# Nanobody mutants against TrbC of Orientia tsutsugamushi

The target was the type-F conjugative transfer system pilin assembly protein TrbC.

Target sequence: MVIRVMMLMVLLFVNNANAFFLDKQKTFIFVSFSMSDEALKSYFAESQKAGAQLVMRGLINNSFTQTKNKTMELGISFDIDPSLFEQYKIDVVPVIVIDDKKED

Starting nanobody (numbered sequentially, not by an antibody scheme): QVQLQESGGGLVQAGGSLRLSCAASGRTFSLEAMAWFRQTPGKEREFVAAIALDVPIRLYADSVKGRLTISRGNAKNTVSLQMNVLKPDDTAVYYCAATDDWGSERYDYWGQGTQVTVSS

Structure prediction before any mutation:
Amino acid sequence: MVIRVMMLMVLLFVNNANAFFLDKQKTFIFVSFSMSDEALKSYFAESQKAGAQLVMRGLINNSFTQTKNKTMELGISFDIDPSLFEQYKIDVVPVIVIDDKKED
Amino acid sequence: QVQLQESGGGLVQAGGSLRLSCAASGRTFSLEAMAWFRQTPGKEREFVAAIALDVPIRLYADSVKGRLTISRGNAKNTVSLQMNVLKPDDTAVYYCAATDDWGSERYDYWGQGTQVTVSS
Repeated sequence: MVIRVMMLMVLLFVNNANAFFLDKQKTFIFVSFSMSDEALKSYFAESQKAGAQLVMRGLINNSFTQTKNKTMELGISFDIDPSLFEQYKIDVVPVIVIDDKKED
Repeated sequence: QVQLQESGGGLVQAGGSLRLSCAASGRTFSLEAMAWFRQTPGKEREFVAAIALDVPIRLYADSVKGRLTISRGNAKNTVSLQMNVLKPDDTAVYYCAATDDWGSERYDYWGQGTQVTVSS
């Protein structure tokens, strides 16, 4: 199902003289530690440029220590959020999702 | 020792938003993570979200479904929980917790809790 949104974007600090189009858009980049280190660094860099959120399903081997060490080694940041994987039906990575919010 | 103080709880209508805050004080230099849990009477305490303090990792429970966002506050050793599109089922006492060892899944330091009540 295609989710289509009419969103208003509020840029209050940019321009008070105009009616603003309020636009709520979230971009997620779904990845996994099974990907190469260079791929992860590249997607992280793209996430920073695009204002996107890098998202993982879980910890490396369910280990905070292993995940923390890998994170420091790569210099990346991300959210671990299995509910987002379920919401967008993410079965294979990498996937980029651009979600223009629209209430059903 | 570590002391945790929650704030920001209260009564809110369904569909509304609320922001909880938790400040850690005391011997905080060894803390690895801070987290939010919630509990309704007669049920087990439920993990909501955690944020690592020494690496940029956030962790969310499957049940939060993208409506809750944990973040660091402006002050050192402060975290907040932004709660959007609140539902009556979100009514609970919300506890801040902290740990020196995130991998152990044990949280040794707990706040007293702050009540969140969502009315229909």

All structures and binding outcomes below were computed, and none was measured experimentally.

## 1. Glu32Asp, Asp54Glu, Trp102Pro

With Glu32Asp, Asp54Glu and Trp102Pro in place, the binder was predicted to underperform the parent sequence, here the starting nanobody. The salt bridge to target Lys68 passed from binder position 54 in CDR2 to Asp32 in CDR1, where glutamate had only grazed the lysine. Pro102 in CDR3 lost the tryptophan's contact with target Phe64, and binder Pro56 left target Thr71. The relocated charge pair apparently could not offset the lost packing.

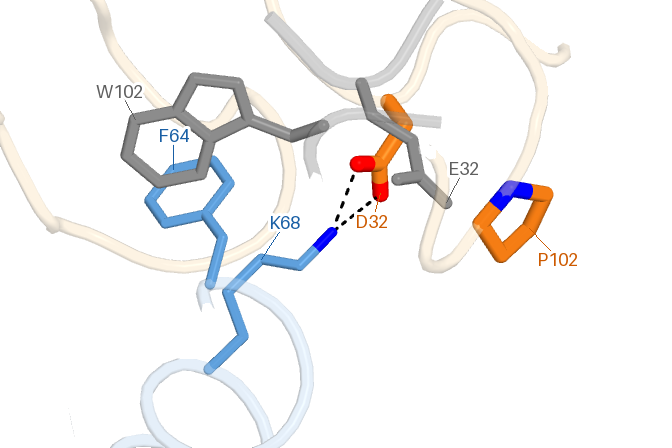
Glu32Asp and Trp102Pro near target Phe64 and Lys68, with old side chains gray, new ones orange and target residues blue. Each close-up shows one of several predicted models, with close polar atoms joined by dashes; the text counts only contacts that most of the models share.

## 2. Ala52Arg, Pro56Ile, Arg58Ile

As a result of Ala52Arg, Pro56Ile and Arg58Ile, all in CDR2, predicted affinity fell sharply. The mutant could not be placed reliably on the target. In the parent, binder Pro56 and Arg58 had hydrogen-bonded, backbone to backbone, with the target strand containing Phe78 and Ile80, and Arg58 had formed a salt bridge with target Asp79. Isoleucine cannot supply that charge, and arginine may have been too large at position 52, beside target Phe64.

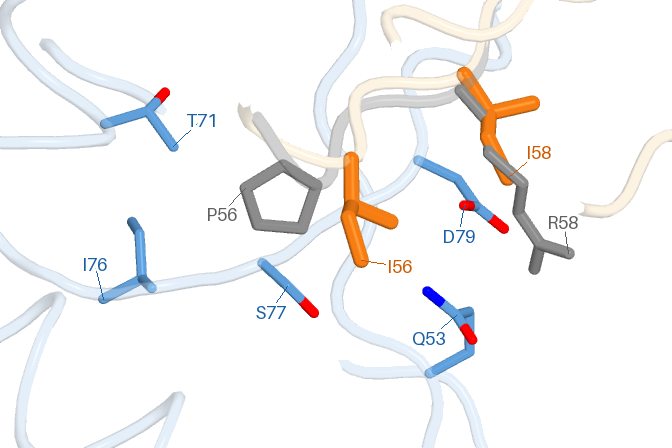
Arg58Ile and Pro56Ile, laid onto the parent's pose, near target Thr71, Ser77 and Asp79.

## 3. Pro56Asp, Ile57Phe, Arg58Leu

The Pro56Asp, Ile57Phe, Arg58Leu mutant was predicted to bind much more weakly. No dependable complex emerged. Binder Ile57 had rested between the target's helix (Thr67, Thr71) and strand (Phe78, Ile80), where a rigid ring may fit poorly. Losing proline's constraint on the loop, or the arginine's charge, could equally have been responsible.

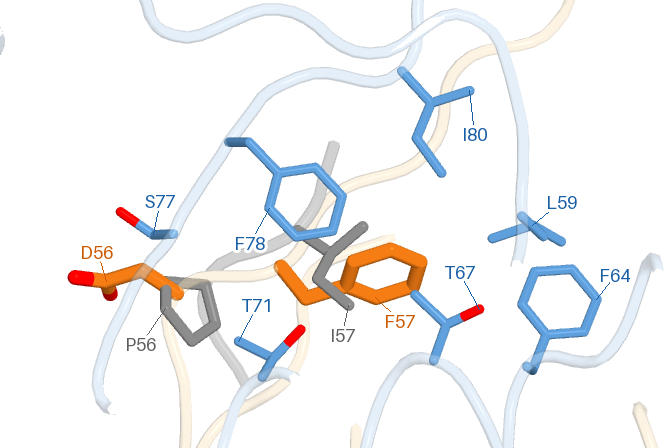
Ile57Phe and Pro56Asp near target Thr67, Thr71, Phe78 and Ile80.

## 4. Val55Phe, Ile57Leu, Gly103His

For Val55Phe, Ile57Leu and Gly103His, the computed outcome was a far looser binder, with no trustworthy binding mode. Binder Val55 had lain against target Lys68 and Met72, and Gly103 had just reached target Phe64. Rings at these sites may have crowded the helix, while leucine altered the shape presented at position 57.

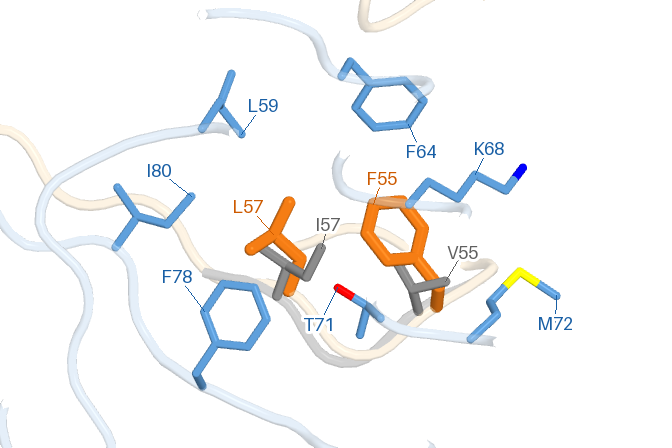
Ile57Leu and Val55Phe near target Lys68, Met72, Phe78 and Ile80.

## 5. Asp54Leu, Ile57Leu, Arg58Glu

Given Asp54Leu, Ile57Leu and Arg58Glu, the binder was expected to bind far worse. Its position on the target was uncertain, but neither parental salt bridge was chemically possible any longer. Leucine offered no charge to target Lys68, and glutamate would be expected to repel target Asp79.

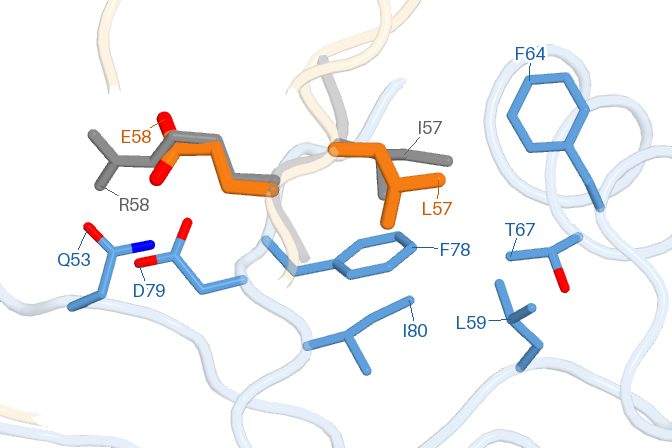
Ile57Leu and Arg58Glu, laid onto the parent's pose, near target Phe78, Asp79 and Ile80.

## 6. Glu32Leu, Arg58Pro, Leu59Arg

When Glu32Leu, Arg58Pro and Leu59Arg were made, predicted recognition of the target deteriorated severely. No reliable pose was found. Proline lacks an amide hydrogen, so it probably disrupted the backbone pairing of binder position 58 with target Phe78 and Ile80. Arginine replaced a leucine that had covered nonpolar target Ile80, and Leu32 removed a negative charge near target Lys68.

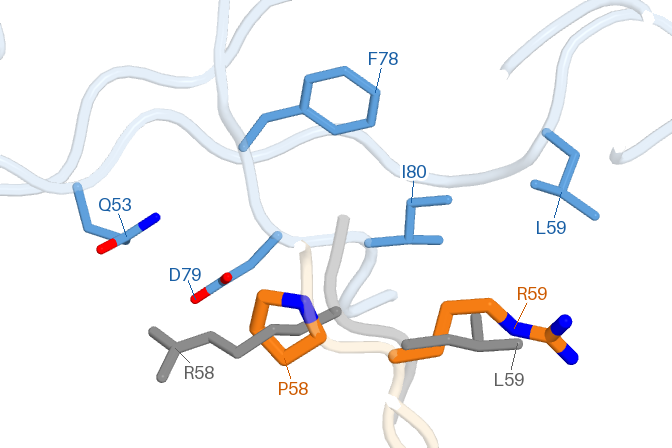
Arg58Pro and Leu59Arg, laid onto the parent's pose, near target Phe78, Asp79 and Ile80.

## 7. Asp54Asn, Ile57Val, Gly103Arg

With Asp54Asn, Ile57Val and Gly103Arg, the binder appeared in the model to fall far short of the parent sequence. The complex was poorly defined. Asparagine removed the charge that had paired with target Lys68, valine offered less surface between the target's helix and strand, and arginine added bulk beside target Phe64. Their effects could not be separated.

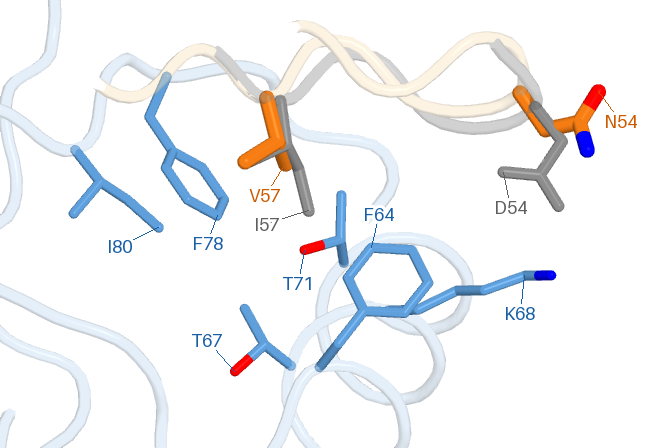
Ile57Val and Asp54Asn, laid onto the parent's pose, near target Lys68, Thr71 and Phe78.

## 8. Ala52Pro, Gly103Asp, Ser104Arg

As a result of Ala52Pro, Gly103Asp and Ser104Arg, predicted affinity increased. Binder Pro52 and Asp103 both settled against target Phe64, which alanine and glycine had only brushed. Asp103 also hydrogen-bonded to target Thr65 and to the backbone of Phe64 and Thr65. These residues begin a helix, where exposed amide groups typically welcome a carboxylate. Position 104 made no stable contact before or after. No change could be credited alone, and all three were carried forward as the new parent sequence.

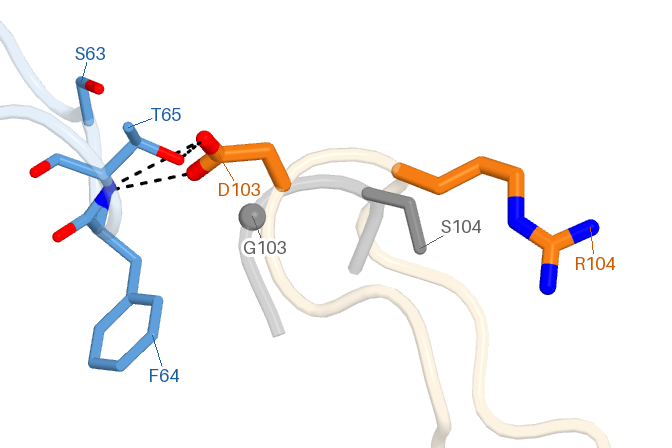
Gly103Asp and Ser104Arg near target Ser63, Phe64 and Thr65.

## 9. Asp54Pro, Arg58Glu, Leu59Arg

Overall, the Asp54Pro, Arg58Glu, Leu59Arg mutant was modelled as binding much more weakly than the new parent. It could not be docked with confidence. The changes removed the partners of target Lys68 and Asp79 and put a charge where leucine had met target Ile80. Arginine at binder position 59 evidently did not substitute for arginine at 58, plausibly because neighboring side chains in an extended chain point in opposite directions.

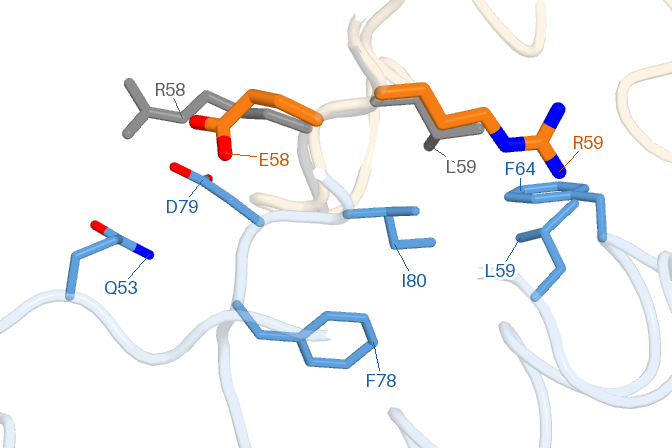
Arg58Glu and Leu59Arg, laid onto the parent's pose, near target Asp79 and Ile80.

## 10. Ile57Val, Arg58Gln, Leu59Met

Ile57Val, Arg58Gln and Leu59Met yielded a binder predicted to be far looser, with no well-defined placement. Although the changes were fairly conservative, glutamine could not form a salt bridge with target Asp79. The flanking binder residues, which had both contacted target Ile80, stayed nonpolar but may have fitted less well.

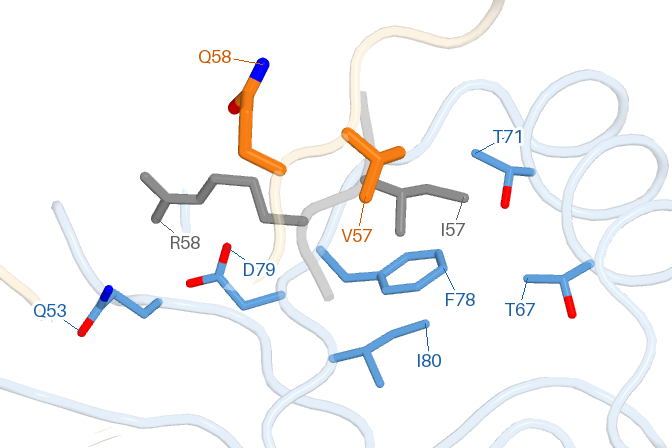
Arg58Gln and Ile57Val near target Phe78, Asp79 and Ile80.

## 11. Asp54Thr, Leu59Phe, Asp103Ser

Given Asp54Thr, Leu59Phe and Asp103Ser, the binder was expected to bind much worse. Binder Phe59 kept the contact with target Ile80 and also reached target Leu59 and Phe64. However, Thr54 lost the salt bridge and only skimmed target Lys68 and Met72, while Ser103 lost the hydrogen bonds to target Phe64 and Thr65. The added nonpolar contact apparently could not replace the two carboxylates.

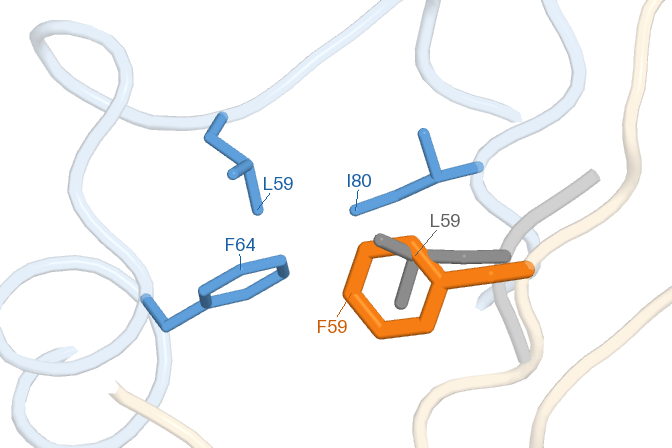
Leu59Phe in the binder near target Leu59, Phe64 and Ile80.

## 12. Trp102Phe, Asp103Trp

Once Trp102Phe and Asp103Trp were made, modelled recognition deteriorated greatly. Binder Phe102 still met target Phe64, though with a smaller ring. Trp103 lay against target Phe64 and Lys68 but made none of the aspartate's hydrogen bonds. This suggested that the start of the helix favored a hydrogen-bond acceptor over bulk, although the change at 102 may have contributed.

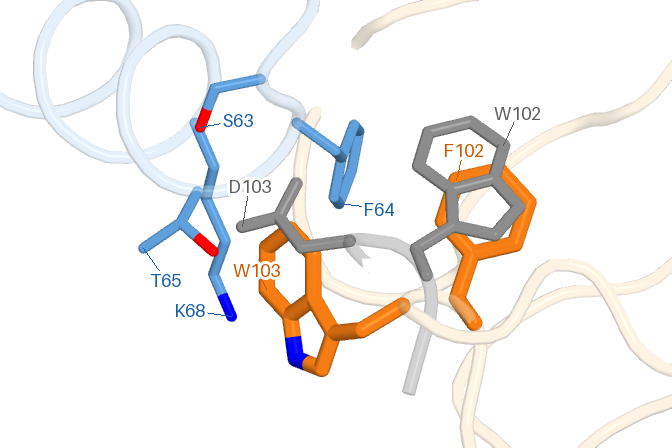
Asp103Trp and Trp102Phe near target Phe64, Thr65 and Lys68.

## 13. Asp54Asn, Leu59Phe

With Asp54Asn and Leu59Phe in place, the binder was predicted to underperform the parent sequence. Binder Phe59 again added target Leu59 and Phe64 to its contact with Ile80, while Asn54 traded the salt bridge for marginal contact with target Lys68 and Met72. The decline was smaller than in mutant 11, consistent with a benefit from retaining Asp103, although the residue at 54 also differed.

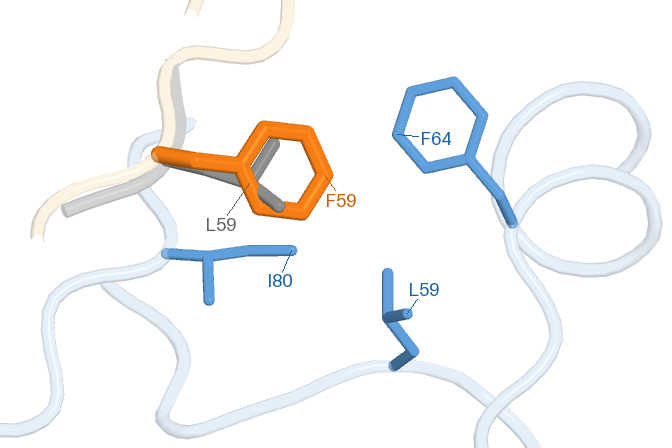
Leu59Phe in the binder, with target Leu59, Phe64 and Ile80.

## 14. Ile57Met, Leu59Val

As a result of Ile57Met and Leu59Val, computed affinity rose. Binder Ile57 had contacted target Thr71, Phe78 and Ile80; methionine kept Phe78 and exchanged the others for target Leu59, Phe64 and Thr67. Binder Val59 preserved the contact with target Ile80. The flexible, unbranched methionine probably reached further into this hydrophobic patch, perhaps aided by its smaller neighbor. Both changes were carried forward into the parent sequence.

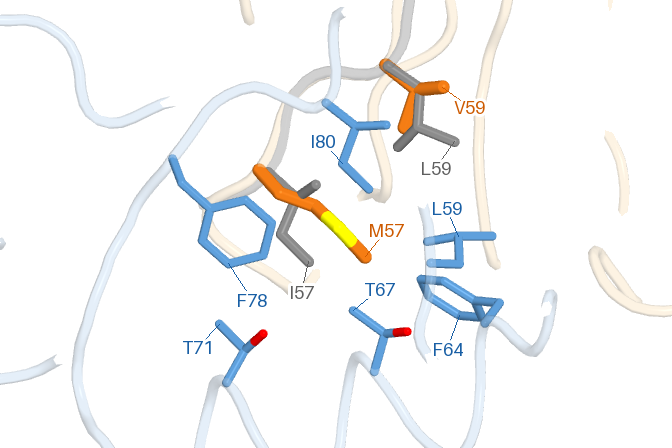
Ile57Met and Leu59Val near target Leu59, Phe64, Thr67, Phe78 and Ile80.

## 15. Phe29Asp, Thr99Ser

The Phe29Asp, Thr99Ser mutant was predicted to bind far more weakly than the updated parent. Neither binder position touched the target consistently before or after, so contacts did not explain the result. Phe29 often anchors CDR1 against the nanobody core, and a charge there may have disturbed the loops.

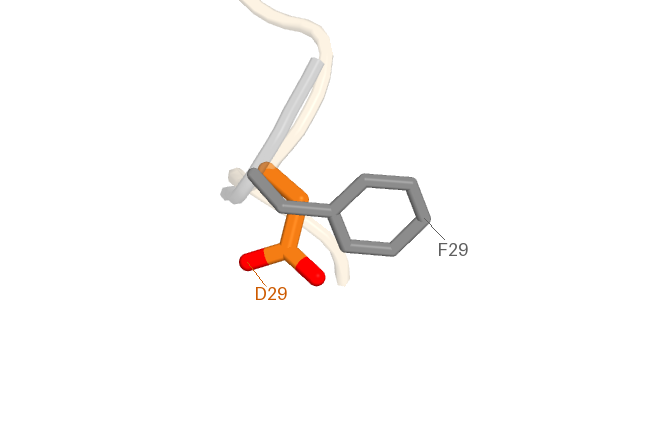
Phe29Asp, with no target residue close enough to be drawn.

## 16. Val59Leu, Thr99Ser, Asp108Tyr

For Val59Leu, Thr99Ser and Asp108Tyr, the prediction was a much looser binder. Binder Leu59 contacted target Ile80 just as valine had, and CDR3 positions 99 and 108 remained without stable target contacts. The contacts gave no explanation, though an altered CDR3 conformation was possible.

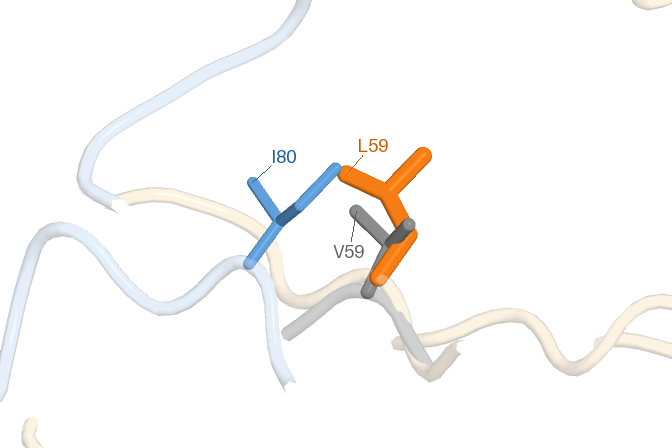
Val59Leu beside target Ile80.

## 17. Val59Leu, Thr99Ser

Given only Val59Leu and Thr99Ser, the binder was expected to bind worse than the parent. Binder Leu59 reached target Phe64 as well as Ile80, but binder Pro52, Val55 and Met57 all lost contact with Phe64. The larger leucine may have competed with them for the ring, although Ser99 could also have acted indirectly. The milder decline than in mutant 16 implied that Asp108Tyr had been harmful in that combination.

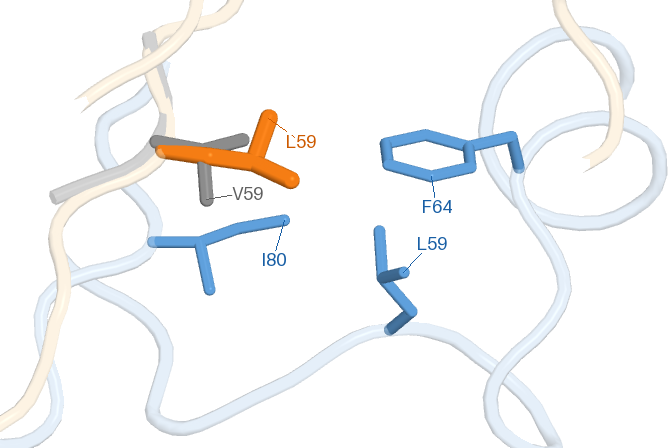
Val59Leu in the binder near target Leu59, Phe64 and Ile80.

## 18. Met57Leu, Arg58Asn

When Met57Leu and Arg58Asn were made, predicted recognition deteriorated sharply. The binder shifted on the target. Binder Leu57 gained target Ile80 but no longer reached target Leu59 or Phe64. Asn58 kept only the backbone bond to target Ile80, losing that to Phe78, the Asp79 salt bridge and a hydrogen bond to Gln53. Binder Pro52 and Val55 left target Phe64, with Val55 now meeting Met72, and binder Pro56 exchanged its backbone bond to target Phe78 for one to Ser77. The strand pairing appeared to depend on the side chains that positioned it.

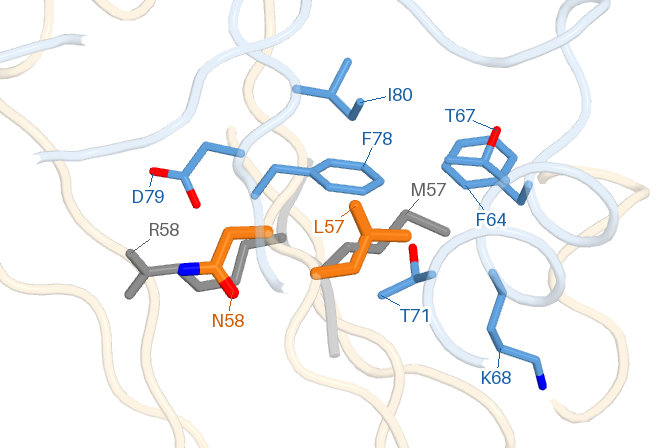
Met57Leu and Arg58Asn near target Phe64, Thr67, Phe78, Asp79 and Ile80.

## Final design and target preferences

The best design was mutant 14, carrying Ala52Pro, Ile57Met, Leu59Val, Gly103Asp and Ser104Arg. It was predicted to bind far better than the starting nanobody, with moderate confidence in the modelled interface.

Final sequence: QVQLQESGGGLVQAGGSLRLSCAASGRTFSLEAMAWFRQTPGKEREFVAAIPLDVPMRVYADSVKGRLTISRGNAKNTVSLQMNVLKPDDTAVYYCAATDDWDRERYDYWGQGTQVTVSS

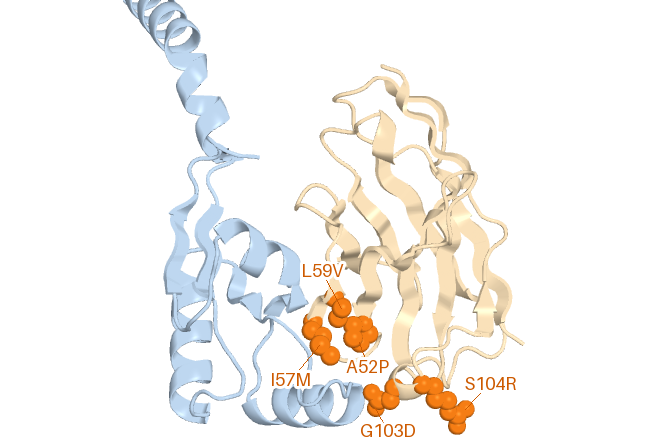
The final complex, with the target pale blue, the binder pale orange and side chains that differ from the start as orange spheres.

The predictions favored a binder whose Pro56, Arg58 and Tyr60 paired through their backbones with the target strand at Phe78 and Ile80. They also favored three polar anchors: binder Arg58 for target Asp79 and Gln53, Asp54 for target Lys68, and Asp103 for the helix start at target Phe64 and Thr65. Every mutant that replaced one of these fared worse, though always alongside other changes.

Target Phe64 was the center of the packing, surrounded by binder Glu32, Pro52, Val55, Met57, Trp102 and Asp103. The preferred nonpolar combination was a compact proline at 52, a long, flexible methionine at 57, a small valine at 59 and the large tryptophan retained at 102.

The predictions argued against removing or reversing the anchoring charges, placing proline at 58 or a charge at 59, and trading hydrogen bonds for aromatic bulk. They also urged caution at binder Phe29, Thr99 and Asp108, where changes accompanied weaker predicted binding despite the absence of stable target contacts.